The target was a nucleotidyltransferase domain-containing protein from Chloroflexota.

Target sequence: MSKATTAALQEVKQALIDLYGVRFNQLVLYGSYARGAATAASDVDLMVVLNDDVNPATEIERLNSTVSDICLRHDLLISTFPVSLVWFEQQRSPLFLNIRREGVPL

Starting nanobody, numbered sequentially along the chain: DVQLQESGGGLVQAGGSLRLSCAASGSILDLDIVGWWRQAPGKEREFVARIWDNTDTKLADSVKGRFTISIDSAENTLALQMNRLKPEDTAVYYCFAISDEKYWGQGTQVTVSS

Computed backbone of the complex, before any changes:
Amino acid sequence: MSKATTAALQEVKQALIDLYGVRFNQLVLYGSYARGAATAASDVDLMVVLNDDVNPATEIERLNSTVSDICLRHDLLISTFPVSLVWFEQQRSPLFLNIRREGVPL
Amino acid sequence: DVQLQESGGGLVQAGGSLRLSCAASGSILDLDIVGWWRQAPGKEREFVARIWDNTDTKLADSVKGRFTISIDSAENTLALQMNRLKPEDTAVYYCFAISDEKYWGQGTQVTVSS
Repeated sequence: MSKATTAALQEVKQALIDLYGVRFNQLVLYGSYARGAATAASDVDLMVVLNDDVNPATEIERLNSTVSDICLRHDLLISTFPVSLVWFEQQRSPLFLNIRREGVPL
Repeated sequence: DVQLQESGGGLVQAGGSLRLSCAASGSILDLDIVGWWRQAPGKEREFVARIWDNTDTKLADSVKGRFTISIDSAENTLALQMNRLKPEDTAVYYCFAISDEKYWGQGTQVTVSS
């Protein structure tokens, strides 16, 4: 990762802590960045784990302006996927299995 | 191209302590994320702990309060202090790092007897 990418992800984490408060559980880096295989064209894939029930469309709307601002300032593509802690722990699709194997909690 | 080598594993009684070290071939402070994963026999590997940007630490809930992760910049090593060990902590422990690429150590066995 670059220093600019690290700074952007630190800003995202803090913004999510501020936005969600006690709902915030963790931020998990996955995909090509967590595998060490990212290119300049790669999205930074982030799973946003929340302690309560999650409607992904609702939560994407809620965090969209903050994440878009950080993307523009750091010239990055950041993709967020909000999920509940229950889903994060229990879903067995290939995506969630890979995240449990390779995802790095930030 | 970074090489990582773990040491400090072994056999310990439940309630005991071990300290794992991970030596890096380049400067450990130049790595974005450094940390530990573990894999018990017949299980998927499990996140244990990491340091992000040399200062921001995170531990898995299962080890929080018992394990401590640190960088020894003078020795150029990553350390995992493991206290109040339980049989369920038995696993191969892997050092990992992320920078431009992802690097893994070879692993060190920790066995906790009851």

All structures and outcomes below were predicted computationally, and none was tested by experiment.

In round 1, changing arginine 50 to glutamate in the binder's CDR2 left predicted affinity far lower. Arg50 had hydrogen-bonded to the backbone of target Pro105 and Leu106 and packed against Leu106, and the variant had no reliable binding mode. Although glutamate removed a like-charge pairing with target Lys13, it cannot donate hydrogen bonds, which probably mattered more.

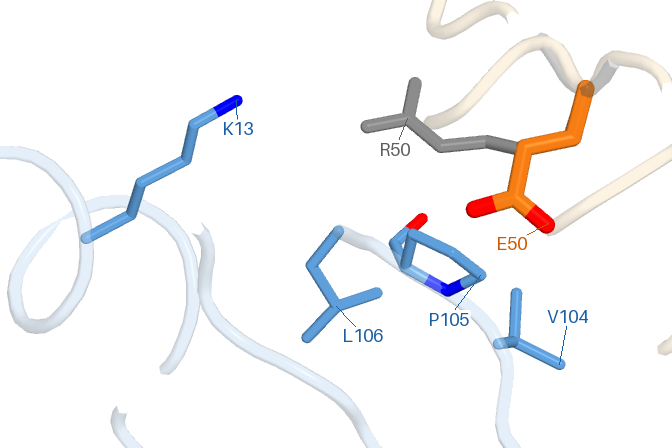
Arginine 50 to glutamate, overlaid on the earlier pose near target Lys13, Pro105 and Leu106, with the old side chain gray, the new one orange and target residues blue. Each close-up shows one of several predicted models, with close polar atoms joined by dashes; only those that persist from model to model count as bonds in the text.

Round 2 combined aspartate 53 to glutamate in CDR2 with glutamate 101 to aspartate in CDR3, producing weaker predicted binding. Glu53 still lay against target Thr6 but lost the hydrogen bond to Gln10, while binder residue 101 only grazed target Gly36 in either form. The lost bond was a plausible cause, though neither substitution was tested alone.

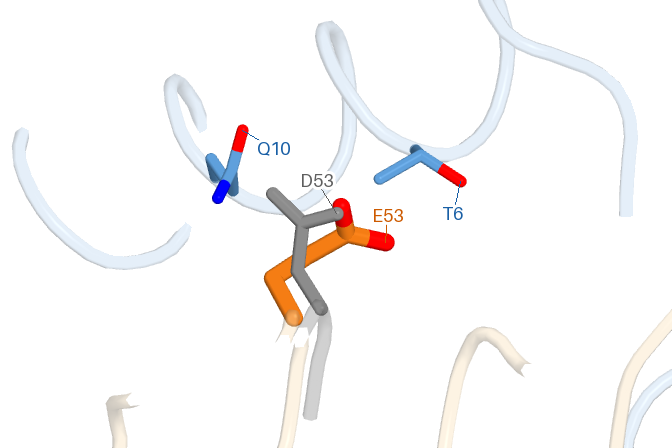
Aspartate 53 to glutamate, with target Thr6 and Gln10.

Relative to the running best, aspartate 32 to phenylalanine in CDR1 made the modelled interaction weaker in round 3. The ring contacted target Met1, Ser2 and Lys3 but gave up aspartate's hydrogen bond to the Met1 backbone. Wider packing apparently did not compensate for losing a polar group at the target's N-terminus.

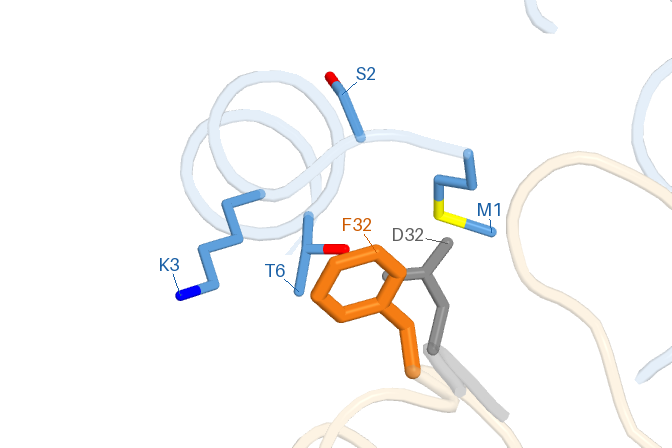
Aspartate 32 to phenylalanine, with target Met1, Ser2, Lys3 and Thr6.

In round 4, isoleucine 98 to tyrosine and aspartate 100 to arginine, both in CDR3, sharply reduced predicted binding. Ile98 had rested on target Ala34, whereas Tyr98 also reached Met1, Leu29 and Tyr33, hydrogen-bonding to the Tyr33 backbone. Binder residue 100 remained peripheral. Meanwhile, binder Ile33 lost target Met1, and binder Trp37 exchanged target Arg101 and Glu102 for Pro105. The ring may have shifted the interface, but the charge reversal could also have been responsible.

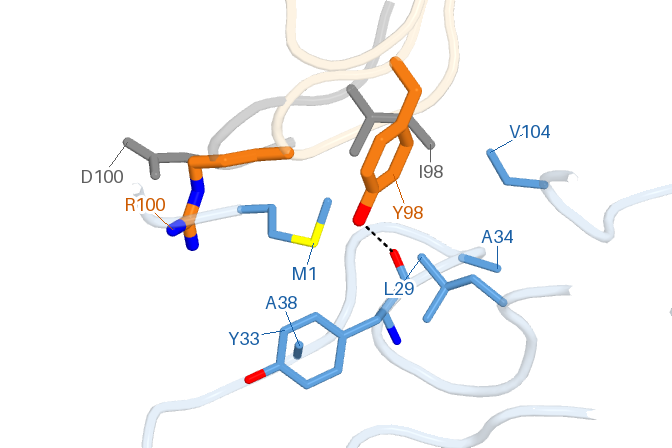
Isoleucine 98 to tyrosine and aspartate 100 to arginine, with target Met1, Leu29, Tyr33 and Ala34.

Lysine 102 to glutamate in CDR3 appeared to leave computed affinity much lower in round 5. Lys102 had packed along target Arg35 and hydrogen-bonded to the Ala34 backbone. No dependable complex emerged with glutamate, suggesting that an acid was unsuitable here despite the neighbouring arginine.

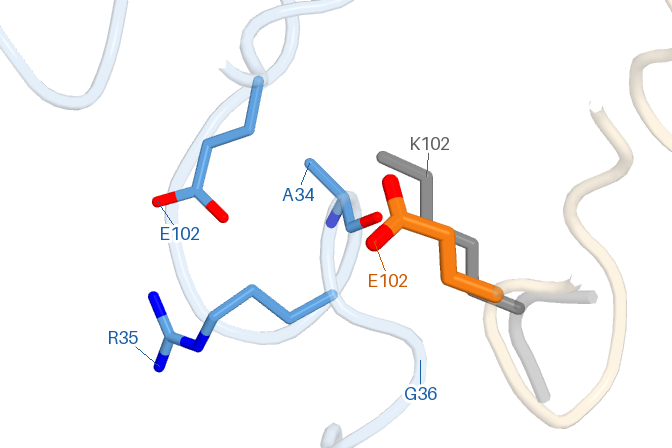
Lysine 102 to glutamate, with target Ala34, Arg35, Gly36 and Glu102.

Round 6 paired tryptophan 52 to phenylalanine in CDR2 with lysine 102 to leucine, and the result was far weaker predicted binding. Trp52 had covered target Leu9, Gln10 and Leu106. A smaller ring offers less surface, and leucine cannot reproduce lysine's hydrogen bond, but the variant's placement was too uncertain to separate these effects.

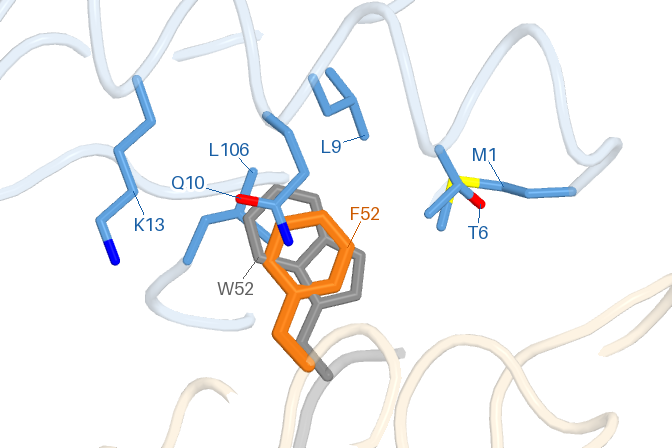
Tryptophan 52 to phenylalanine, with target Leu9, Gln10, Leu106 and nearby residues.

In round 7, aspartate 32 to glutamate and lysine 58 to methionine in CDR2 made the predicted interaction stronger than that of the running best. Glu32 traded the bond to the target's Met1 backbone for a salt bridge with Lys3 and a hydrogen bond to Thr6, while packing along Met1, Ser2 and Lys3. Met58 touched target Pro105 as lysine had. In the framework, Glu44 gained a salt bridge with target Arg101, and Arg45 no longer sat close to that like charge. The longer acid's reach offered a likely explanation, although its contribution was not isolated. Both substitutions were carried forward.

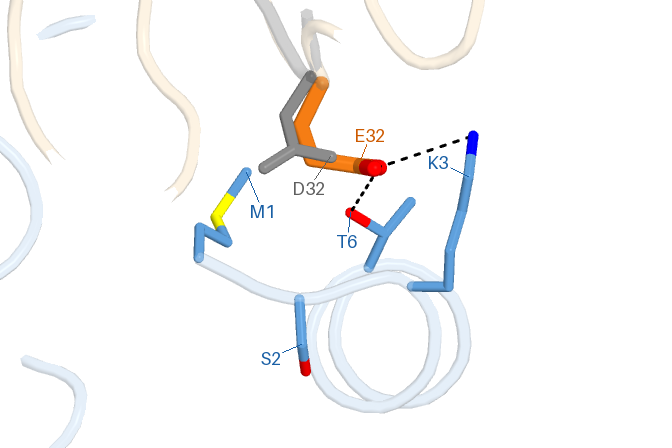
Aspartate 32 to glutamate, with target Met1, Ser2, Lys3 and Thr6.

In this binder, lysine 102 to isoleucine greatly reduced modelled binding in round 8. No credible docked arrangement replaced the one in which lysine met target Ala34 and Arg35. A branched, nonpolar side chain probably fitted poorly against this polar backbone edge.

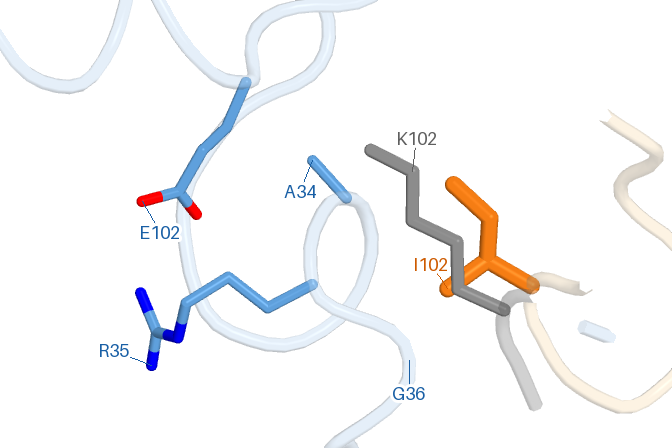
Lysine 102 to isoleucine, with target Ala34, Arg35, Gly36 and Glu102.

Round 9 changed glutamate 32 to phenylalanine, which left predicted affinity far lower. The ring still touched target Met1 and Lys3, but the salt bridge, the Thr6 hydrogen bond and the Ser2 contact disappeared. As in round 3, packing alone seemed a poor replacement for an acid.

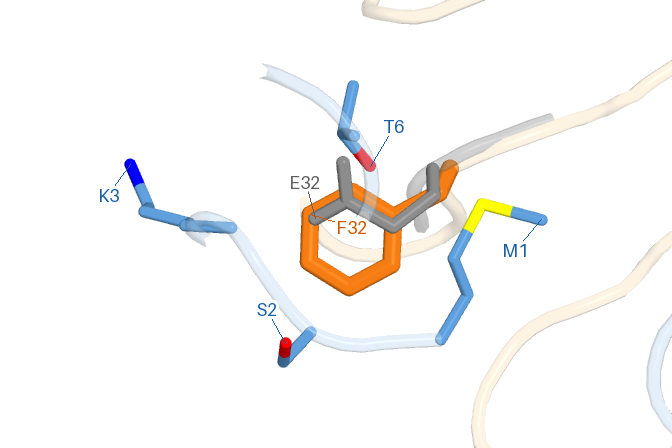
Glutamate 32 to phenylalanine, with target Met1, Ser2, Lys3 and Thr6.

What asparagine 54 to glycine in CDR2 and lysine 102 to glycine produced in round 10 was essentially unaltered predicted binding. Binder residue 54 had no persistent contact before or after. Gly102 replaced lysine's contacts with a main-chain hydrogen bond to target Gly36, and binder Trp52 gained contact with target Met1. A positive charge at binder position 102 therefore seemed dispensable, perhaps because glycine let the backbones meet. Neither substitution was kept.

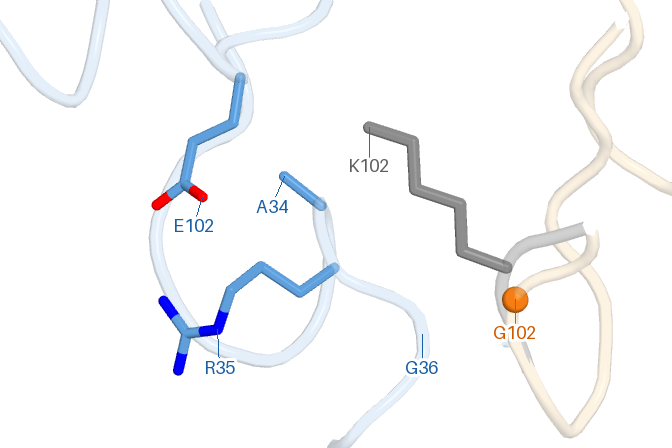
Lysine 102 to glycine, with target Ala34, Arg35, Gly36 and Glu102.

Compared with the running best, lysine 102 to tryptophan made the computed interaction much weaker in round 11. The variant could not be placed reliably on the target. The rigid indole may have been too bulky for the space beside target Ala34 and Arg35, where flexible lysine and minimal glycine had both fitted.

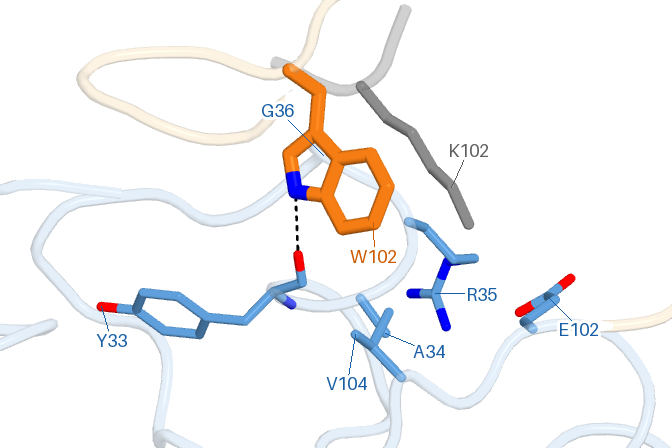
Lysine 102 to tryptophan, with target Ala34, Arg35, Gly36 and nearby residues.

In round 12, arginine 50 to tyrosine together with glutamate 101 to glutamine severely reduced predicted binding, leaving no well-defined complex. Binder Glu101 had scarcely met target Gly36, whereas Arg50 had bonded to the backbone of target Pro105 and Leu106. Loss of the arginine was thus the likelier cause, though the pairing left this open.

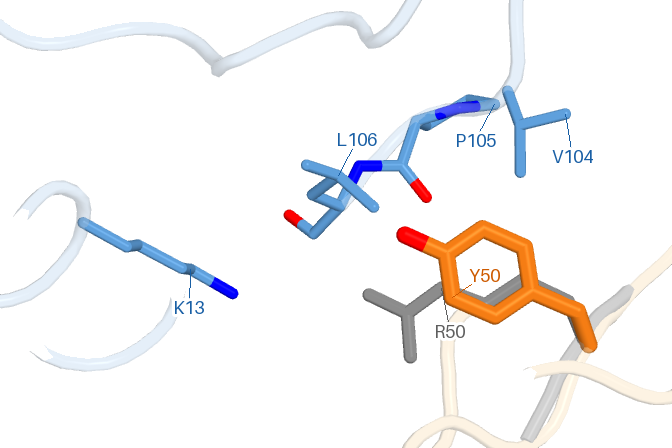
Arginine 50 to tyrosine, overlaid on the earlier pose near target Lys13, Pro105 and Leu106.

Isoleucine 98 to leucine appeared to leave modelled affinity higher in round 13. In place of isoleucine's packing on target Ala34, leucine lightly brushed Leu29, Tyr33, Ala34, Gly36 and Val104. Binder Asp100 gained a hydrogen bond to the target's Met1 backbone, while binder Trp37 lost target Arg101 and Glu102. The contacts did not clearly explain the gain, but moving the side-chain branch outward may have let CDR3 settle better. Leu98 joined the running best.

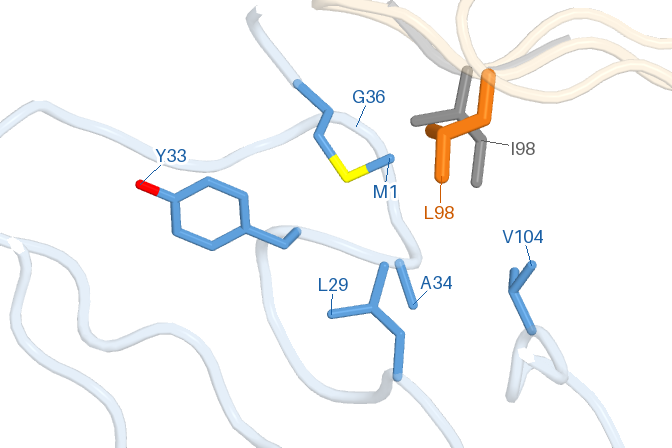
Isoleucine 98 to leucine, with target Met1, Leu29, Tyr33, Ala34, Gly36 and Val104.

Round 14 combined glutamate 32 to phenylalanine with arginine 50 to lysine and yielded far weaker predicted binding, with no trustworthy placement. Phenylalanine could not keep the hydrogen bond to target Thr6, and lysine preserved the charge but not the forked guanidinium suited to the backbone of target Pro105 and Leu106. Since Phe32 had already been unfavorable alone, the cost of lysine remained unknown.

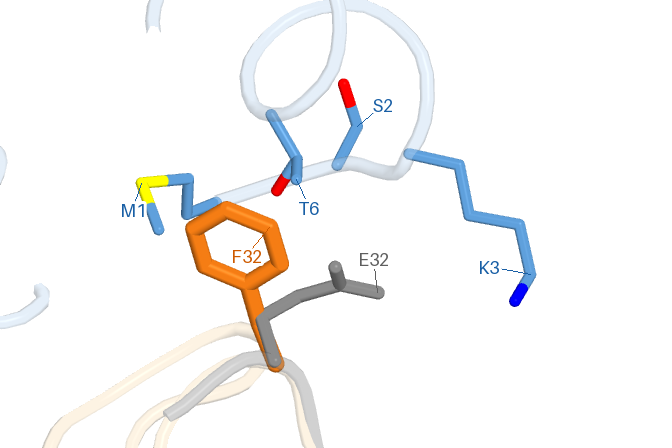
Glutamate 32 to phenylalanine, overlaid on the earlier pose near target Met1, Ser2, Lys3 and Thr6.

Against the running best, aspartate 53 to arginine made the predicted interaction far weaker in round 15. Arg53 retained the contact with target Thr6 and a hydrogen bond to Gln10, and added packing on Ala7 and Gln10. Binder Glu32 gained packing on target Thr6 but lost Met1. These shifts did not account for so large a drop. A long cation may have been unfavorable beside a helix bearing target Lys3 and Lys13.

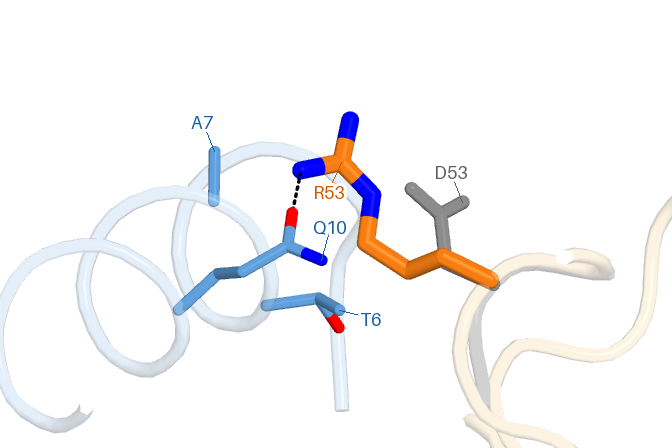
Aspartate 53 to arginine, with target Thr6, Ala7 and Gln10.

In round 16, glutamate 32 to tryptophan and aspartate 53 to lysine greatly reduced computed binding, and no convincing complex formed. The pair removed the acids that had hydrogen-bonded to target Thr6 and Gln10, respectively. The result agreed with earlier losses from an aromatic at binder position 32 and a cation at 53, without showing which dominated.

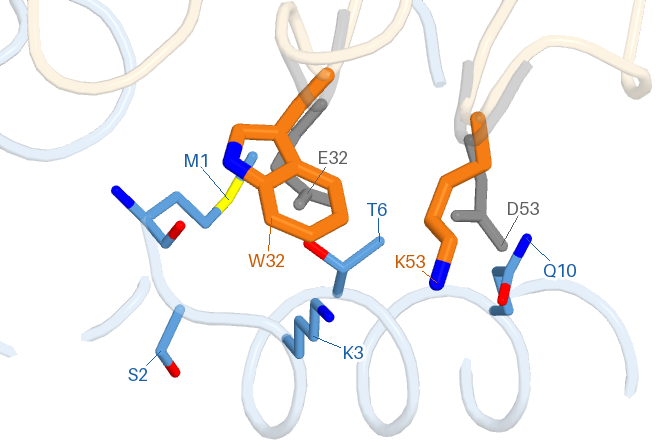
Glutamate 32 to tryptophan and aspartate 53 to lysine, with target Met1, Ser2, Lys3, Thr6 and Gln10.

In round 17, lysine 102 to arginine left predicted affinity higher and was retained. In the running best, lysine had packed on target Arg35 but no longer bonded to Ala34, and arginine made the same contact. No new interaction explained the gain, although the flat guanidinium on a flexible stem may have lain more snugly against Arg35.

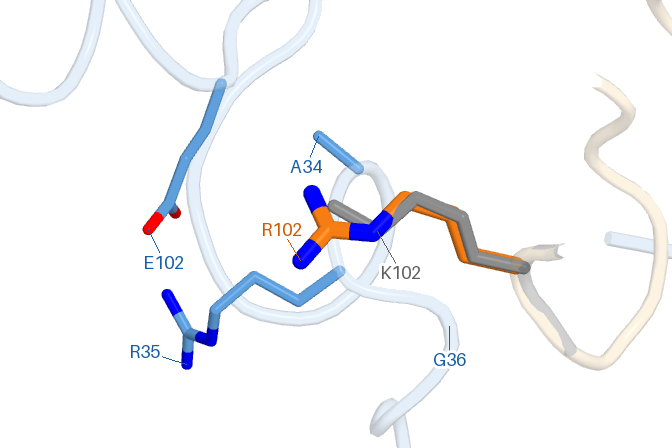
Lysine 102 to arginine, with target Ala34, Arg35, Gly36 and Glu102.

The best design overall carried Glu32, Met58, Leu98 and Arg102. It had a confidently modelled interface and was predicted to bind far better than the starting nanobody.

Final sequence: DVQLQESGGGLVQAGGSLRLSCAASGSILDLEIVGWWRQAPGKEREFVARIWDNTDTMLADSVKGRFTISIDSAENTLALQMNRLKPEDTAVYYCFALSDERYWGQGTQVTVSS

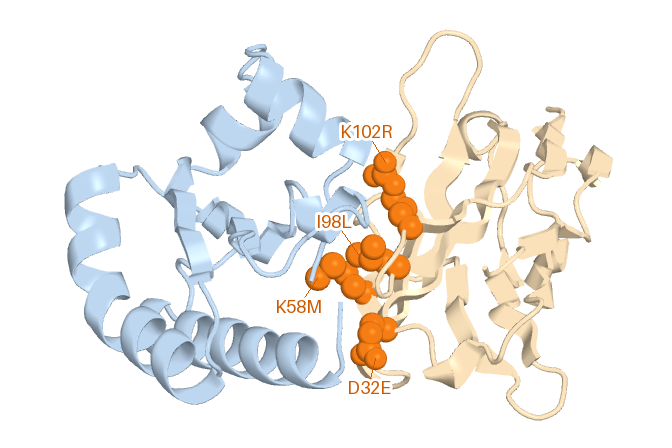
The whole final complex, with the target pale blue, the binder pale orange and side chains that differ from the start as orange spheres.

Taken together, the predictions favored a binder that gripped both ends of the target chain. At the N-terminal end, they favored acids: glutamate at binder position 32 for target Lys3 and Thr6, and aspartate at 53 for target Gln10. Binder Asp56 paired with target Lys13 and Ser99 bonded to the Met1 backbone, though neither was varied. At the C-terminal end, they favored keeping Arg50 on the backbone of target Pro105 and Leu106, with Trp52 spanning target Leu106 and the first helix, although Trp52 was never changed alone. Binder Ile33, Trp37 and Phe96 supplied hydrophobic packing on target Val104, and Phe47 on Pro105. Met58 had no clear contact in the final complex, so its value remained uncertain.

In CDR3, the predictions favored leucine at 98 against target Ala34 and arginine at 102 against target Arg35, with lysine and apparently glycine tolerated at 102. They argued against aromatics at 32, glutamate at 50, a long cation at 53, and acidic, branched or bulky hydrophobic residues at 102. Larger side chains that added contacts, as in rounds 3, 4 and 15, did not by that fact improve predicted binding.